# Mutating a minibinder against a [2Fe-2S]-binding domain protein

The target was a [2Fe-2S]-binding domain-containing protein from Spirochaetota, possibly one domain of a longer chain.

Target sequence: MNISFQLNGKQVQADIMPHLRCTEVLRETFHCFSLRCRCDNSDCGSCMILVDKNPVYACLMAAFELQNHEVWTIEGISEQDGFHDIVAGFHRANAQLCIHCAPARALATQALLEQSLNPTWKQLTDTAMSVNCGCTSLPCIIRAITCAARERARRQNAK

Starting design, a 91-residue minibinder: GLSRKEHEEENRKFRKYLLKKFLKFAKEEGASEKELKEAKKVFKELMDYLNNPPLSSKVSEKFVREKENVSEELKEKIIRAIKRLIKDENQ

A model of the two together, with the target as the first chain:
């Protein structure tokens, strides 16, 4: 089965076996090695990607569902100008992250900030809860996301 | 999943792994032994700032260019080494 989609700003194609999951194809065919499948522990969320600007768990999505979509992994997002807003916000909040959750936290935050720089409490909590990792408390993550929104607002206002 | 203590140990091992590769690339970019000591300090500060990242070429370049008391020549060697590190980790 041939699929075609946009990955990290570039149009790509692959011949895939129909049963493959997004994590398998993105890791093995496209070398997105930040993606990890940890379905056997509470760190599940390390397989997060953005599909048409929405957070999706790549381990729960079939690779053929990527067809004609815009897909972003942390490899692509980390090279955008706005990524600094997220890094600065989490640093200001002193939100310590582990290597398993940090990509997902950044992707979830980016998806939220594309929607709003004044997120509601529900938007903040939903975003924070979309990644299940015990390395950092939920209140600390919510504070970090709030700080990231403020950093982006400052950067955009300084234009 | 992993306990908080196990997460911290995994983070420490990964940061040590990245530092070792960074210093190898910095040496290949022409950093002297004196310059490597300074580059090690800058890279450790970057890793603290990135908060156990993914590495980012743009964030890292900005961080390094804003460093005080680091020669412009050494900054360029550090930036090239970081970009090589990022490329190597994505292969």
């Amino acid at each position: 089965m041939n699929i075609s989609f946009q990955l990290n700003g570039k149009q790509v194609q692959a011949d895939i076996m129909p049963h493959l999951r997004c994590t398998e194809v993105l890791r093995e065919t496209f070398h997105c090695f930040s993606l990890r499948c940890r379905c056997d522990n509470s760190d599940c969320g390390s397989c997060m990607i953005l599909v048409d600007k929405n957070p999706v768990y790549a381990c729960l999505m079939a690779a053929f569902e990527l067809q004609n979509h815009e897909v972003w992994t942390i490899e692509g997002i980390s090279e955008q100008d706005g990524f600094h807003d997220i890094v600065a916000g989490f640093h200001r909040a002193n939100a310590q992250l582990c290597i398993h959750c940090a990509p997902a936290r950044a992707l979830a935050t980016q998806a939220l900030l594309e929607q709003s720089l004044n997120p509601t409490w529900k938007q903040l909590t939903d975003t924070a809860m979309s990644v299940n990792c015990g390395c950092t408390s939920l209140p600390c993550i919510i504070r970090a996301i709030t700080c990231a929104a403020r950093e982006r607002a400052r950067r955009q206002n300084a234009k | 999943g992993l306990s908080r203590k196990e997460h911290e140990e995994e983070n420490r091992k990964f940061r040590k792994y990245l530092l070792k590769k960074f210093l190898k690339f910095a040496k290949e970019e022409g950093a002297s032994e004196k310059e490597l000591k300074e580059a090690k300090k800058v890279f450790k500060e970057l890793m603290d700032y990135l908060n156990n990242p993914p590495l980012s070429s743009k964030v890292s370049e900005k961080f390094v260019r804003e460093k005080e008391n680091v020669s412009e020549e050494l900054k360029e060697k550090i930036i090239r080494a970081i970009k090589r590190l990022i490329k190597d980790e994505n292969q």

In the starting complex, binder helix 1 lay against target loop residues C98, I99, H100 and C135. The end of helix 2, the following loop and the start of helix 3 covered target residues A95 to I99 and a largely helical surface between I74 and H91.

Structures and outcomes alike are computational: a prediction model, not an assay, judged each variant. Each was built from and compared with the working design, the best one so far. Mutated positions are always the binder's.

## E10L+F14L

In helix 1, E10 hydrogen-bonded to target H100 and lay against target I99 and H100, while F14 rested on I99. Replacing both with leucine was predicted to diminish binding sharply, and the variant was dropped.

The model could not place this binder with confidence, so its contacts are unknown. Leucine can neither form the glutamate's hydrogen bond nor match the phenylalanine's broad face, and either loss may have mattered.

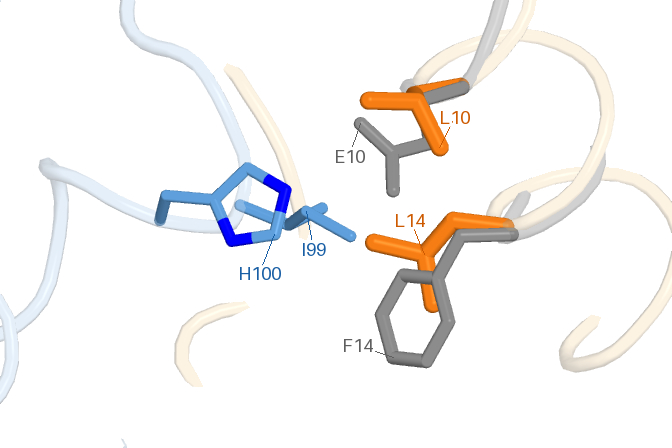
E10L+F14L laid onto the earlier design's pose near target I99 and H100, with old side chains in gray, new ones in orange and target residues in blue. Each close-up shows one of several predicted models, with close polar atoms joined by dashes; the text goes by what most predictions agree on, which may be fewer bonds.

## N52V

N52, in the loop after helix 2, hydrogen-bonded to the backbone of target L97 and touched target C98 and I99. Valine was a predicted gain, and this variant became the working design.

V52 kept the contact with I99. Binder N11 took up a hydrogen bond to the L97 backbone, P53 met target I99, and L2 reached target R38. A nonpolar side chain probably suited this greasy stretch, with N11 making up for the lost bond.

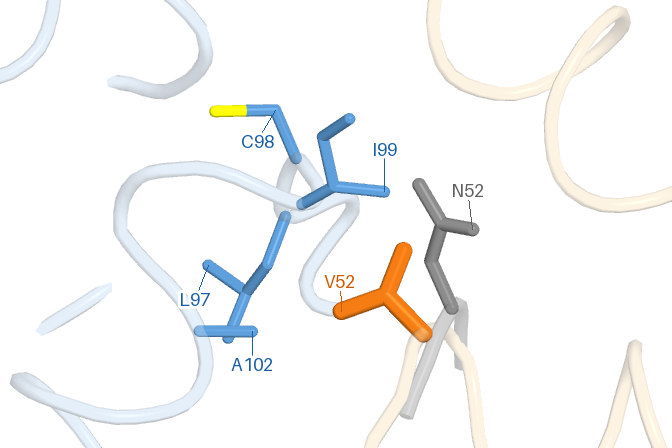
N52V beside target L97, C98, I99 and A102.

## V59T

V59, in helix 3, sat against target H84 and V87. Threonine was disfavored by the calculation, so valine stayed.

T59 only grazed target F83, H84 and V87. The two side chains have nearly the same shape, which suggests that a hydroxyl was a poor substitute for a methyl on this mostly nonpolar patch.

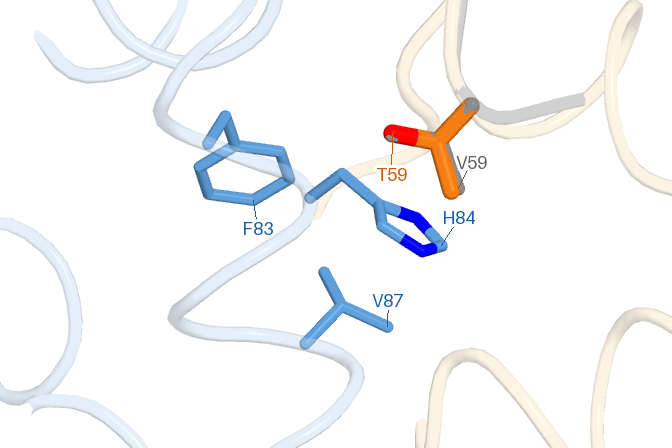
V59T with target F83, H84 and V87.

## P53F

Loop residue P53 touched only target I99. With phenylalanine there, the design was more likely to bind, by the model, and the mutation was carried forward.

F53 reached target F83, V87, F90, L97, A102 and A106. The ring apparently filled a hydrophobic pocket beyond proline's reach. That seems to have outweighed small losses elsewhere, including the contact between binder V59 and target V87.

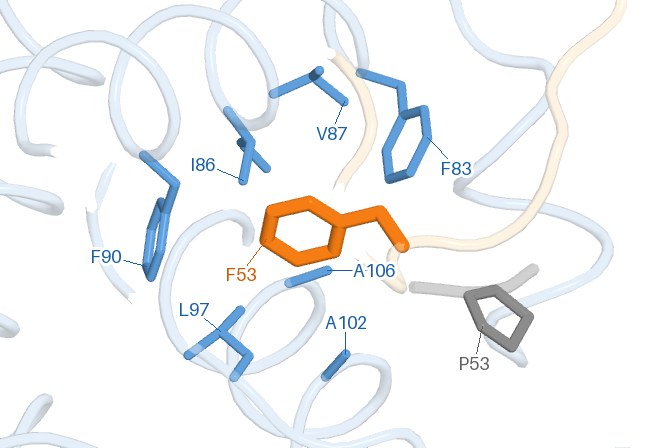
P53F among target F83, I86, V87, F90, L97, A102 and A106.

## V52Q

V52 now lay against target L97, C98 and I99. Glutamine was a predicted loss and was not kept.

Q52 touched the same residues, and binder N51 even gained a hydrogen bond to the L97 backbone, so the contacts alone do not explain the result. As with the original asparagine, partly burying a polar amide may have carried a cost.

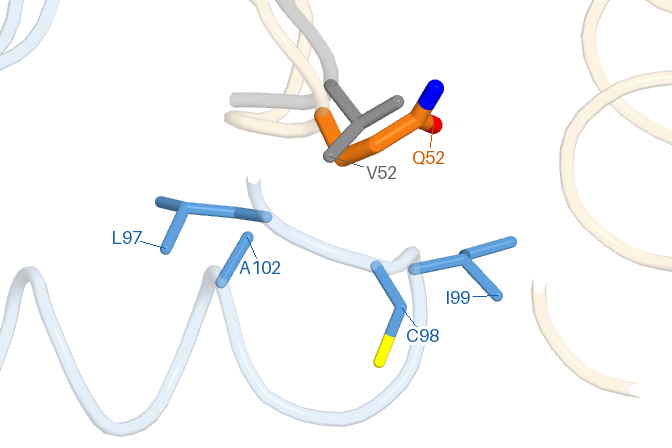
V52Q beside target L97, C98, I99 and A102.

## L50V+S56L

L50, in helix 2, rested on target V87. Loop residue S56 hydrogen-bonded to the backbone of target S78 and touched S78 and target F83. The pair of mutations was computed to be strongly unfavorable and was discarded.

V50 hardly reached V87, and L56 kept serine's neighbors without its hydrogen bond. Binder F53 also lost target V87 and F90, and V52 lost target L97. A bulky leucine may have unseated the loop, though the two mutations were not separated.

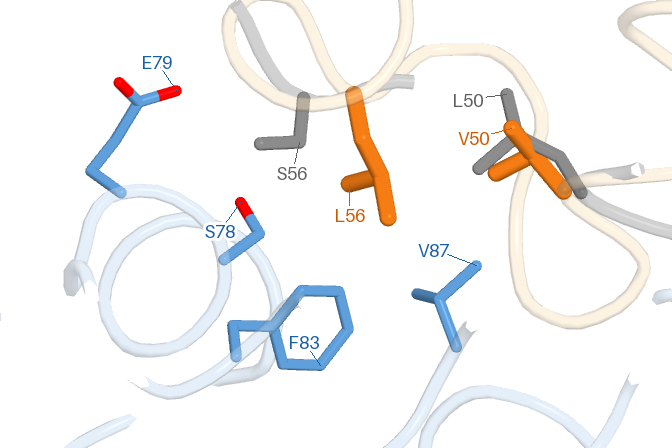
L50V+S56L with target S78, E79, F83 and V87.

## E8R

E8, in helix 1, had no lasting contact with the target. Arginine left predicted binding about unchanged, so E8 remained.

R8 formed a hydrogen bond to the backbone of target C135. Such a bond at the interface's edge may gain little, since it competes with water and restrains a flexible side chain.

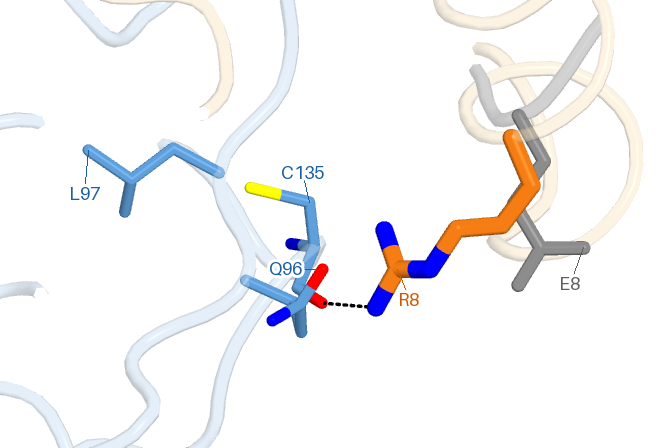
E8R near target Q96, L97 and C135.

## Y49H+V52P

Y49, in helix 2, hydrogen-bonded to target H84 and leaned on target V87 and H91, while V52 covered target L97 to I99. This variant was much less likely to bind, by the model, and was set aside.

H49 retained only V87, whereas P52 kept valine's partners and added target A102. The shorter ring's lost contacts are a plausible cause, but proline could also have strained the loop.

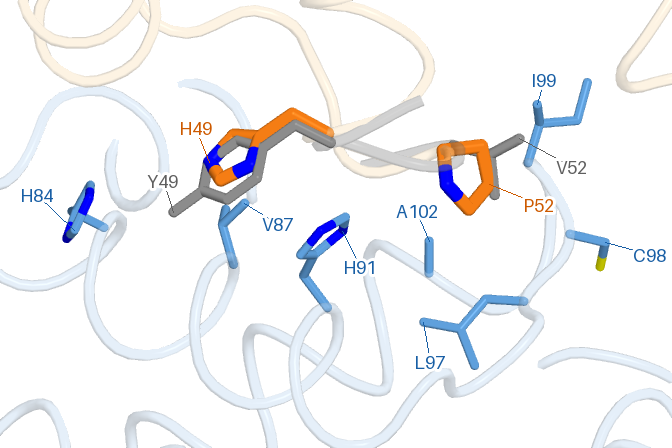
Y49H+V52P with target H84, V87, H91, L97, C98, I99 and A102.

## V52F

V52, still against target L97, C98 and I99, was changed to phenylalanine. The calculation was essentially indifferent, and valine was retained.

F52 touched C98 and I99 but not L97. Binder N51 gained contacts with L97, while N11 lost its bond there and H7 lost target C98 and C135. The position seemed to tolerate a larger nonpolar group without profiting from it.

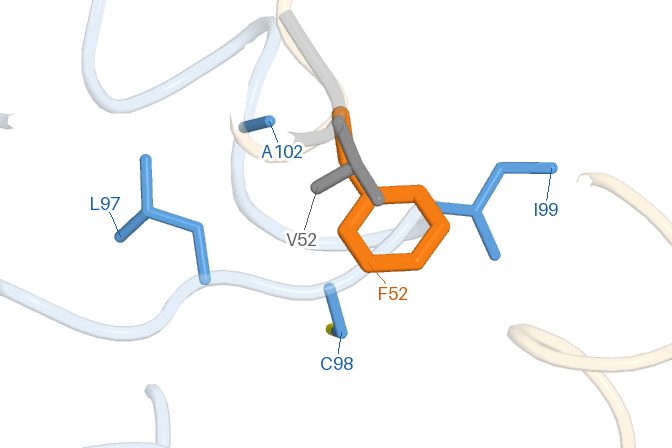
V52F beside target L97, C98, I99 and A102.

## L36E+L50A

Both positions are in helix 2, where L36 made no consistent target contact and L50 rested on target V87. Together the mutations were predicted to boost binding, and both entered the working design.

E36 remained off the interface and A50 only brushed V87. However, binder V59 regained V87, and N51 settled against target L97 with a hydrogen bond to its backbone. A smaller residue 50 may have let its neighbors seat better, although E36 could have contributed indirectly. Since alanine was tolerated here, S56L became the likelier cause of the predicted loss with L50V+S56L.

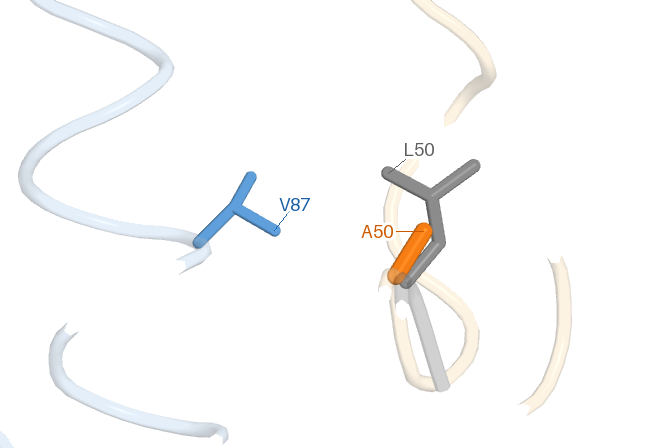
L50A next to target V87.

## F53S

F53 occupied the pocket formed by target F83, V87, F90, L97, A102 and A106. Serine brought a large predicted loss, and phenylalanine stayed.

S53 made only glancing contact with target I74, A102 and P103. Binder N51 also lost its packing on L97, and V52 lost target C98 and I99. The ring therefore appeared both to fill the pocket and to anchor the surrounding loop.

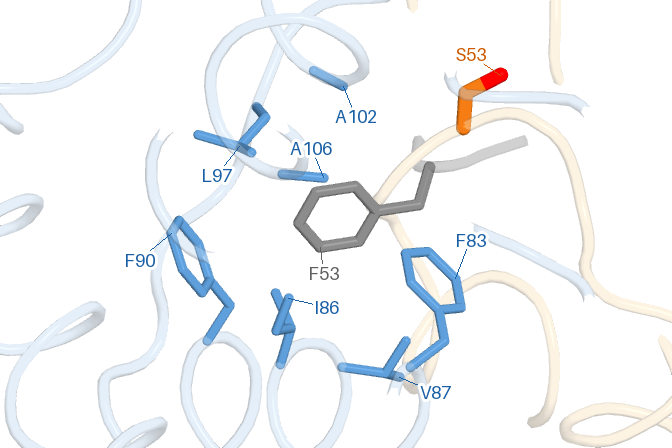
F53S among target F83, I86, V87, F90, L97, A102 and A106.

## E9K+P54G

E9, in helix 1, had no regular partner on the target, while loop residue P54 nestled against target I74 and P103. The calculation strongly disfavored this variant, and it was dropped.

Neither K9 nor G54 held a target contact. Glycine removes a nonpolar ring and loosens the backbone right beside F53, making it the more probable cause, though the charge reversal was not tested alone.

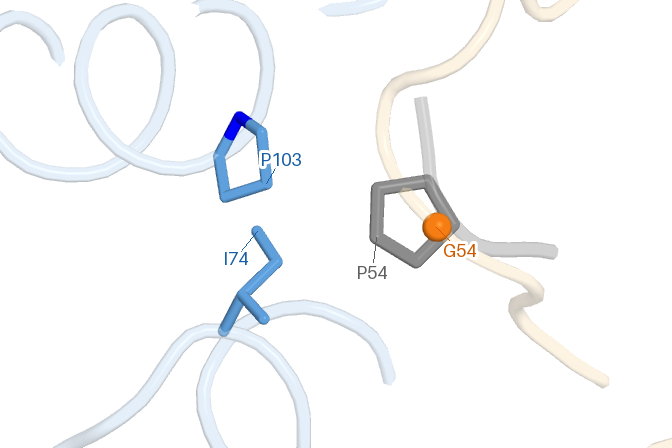
P54G with target I74 and P103.

## L55A

Loop residue L55 only skimmed target S78 and E79. Alanine was computed to be unfavorable, so leucine was kept.

A55 skimmed the same residues, and the contacts offer no clear explanation. Leucine may have supported the loop's shape from within the binder.

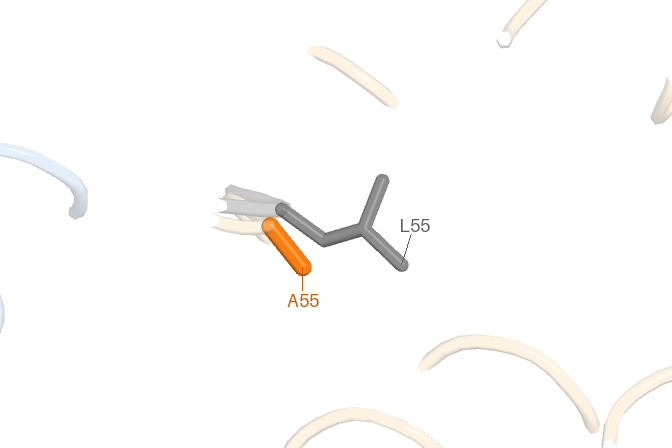
L55A, with no target residue close enough to be drawn.

## H7Y

H7, in helix 1, lay against target C98 and C135. Tyrosine was predicted to be roughly neutral and was not adopted.

Y7 touched both cysteines, while binder R4 lost its hydrogen bond to the C135 backbone. Either ring seemed able to cover this spot.

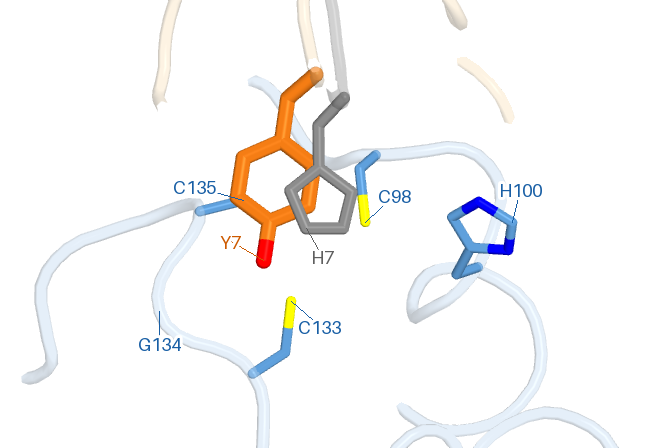
H7Y near target C98, H100, C133, G134 and C135.

## E89N

E89, in helix 4, made only marginal contact with target F33. Asparagine had no appreciable effect on predicted binding, and the working design stood.

N89 had no persistent target contact, consistent with a peripheral position that contributed little.

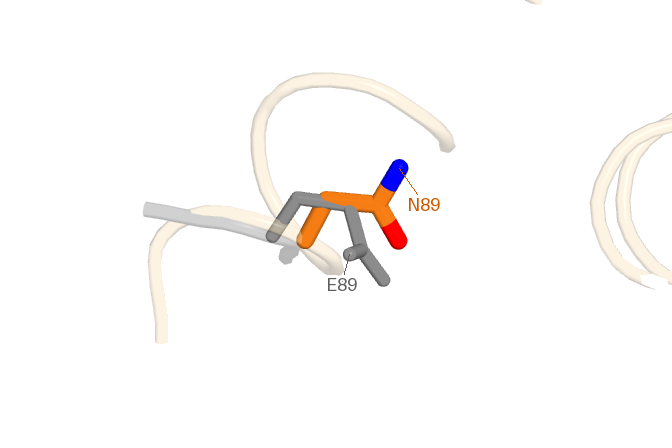
E89N, with no target residue near enough to be shown.

## Y49W+Q91N

Y49 hydrogen-bonded to target H84 and leaned on target V87 and H91, while the C-terminal Q91 just brushed target F33. The two mutations were predicted to diminish binding and were not kept.

W49 spread across target H84, V87, A88 and H91 but lacked the hydrogen bond, and N91 had no stable contact. Binder V59 lost V87 and K62 lost H84. Both Y49 replacements thus gave up the bond to H84, suggesting that tyrosine's hydroxyl mattered, although neither was tested alone.

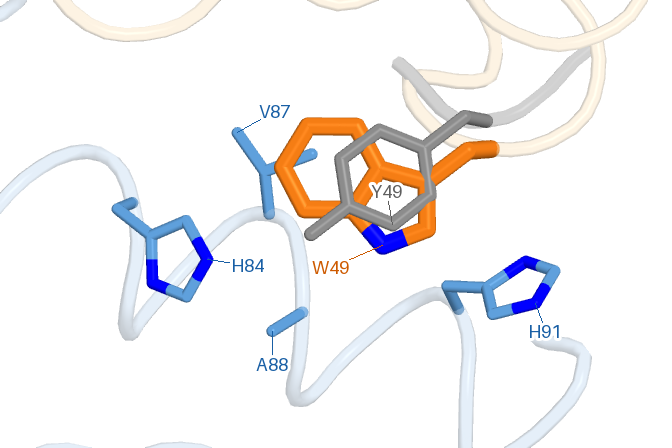
Y49W with target H84, V87, A88 and H91.

## The final design

The best design carried L36E+L50A+N52V+P53F. It had a confidently modelled interface and was far more likely to bind than the start, by the model.

Final sequence: GLSRKEHEEENRKFRKYLLKKFLKFAKEEGASEKEEKEAKKVFKELMDYANVFPLSSKVSEKFVREKENVSEELKEKIIRAIKRLIKDENQ

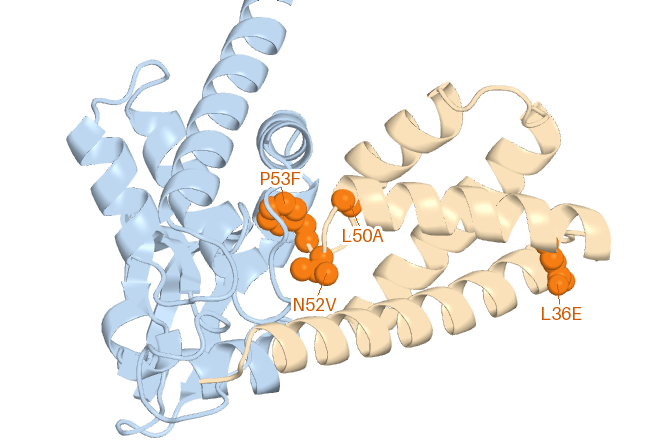
The whole final complex, with the target in pale blue, the binder in pale orange and side chains that differ from the start as orange spheres.

## What this target wants from a binder

The predictions favor a large hydrophobic side chain at binder position 53, where phenylalanine filled the pocket of target F83, V87, F90, L97, A102 and A106. Around it, they favor a nonpolar residue at 52 against target L97 to I99, valine at 59 against target F83, H84 and V87, and leucine over alanine at 55.

Paired mutations suggest, less firmly, keeping P54 against target I74 and P103, Y49 bonded to target H84, S56 bonded to the target S78 backbone, and E10 and F14 on target H100 and I99. Alanine at 50 was favored together with glutamate at 36. The final model also showed binder N11 and N51 bonding to the target backbone around L97, and binder K58 forming a salt bridge with target D81.

The calculation argues against polar side chains at 52, 53 and 59, and probably against glycine at 54 or bulk at 56. The mutations tried at 7, 8 and 89 made little predicted difference.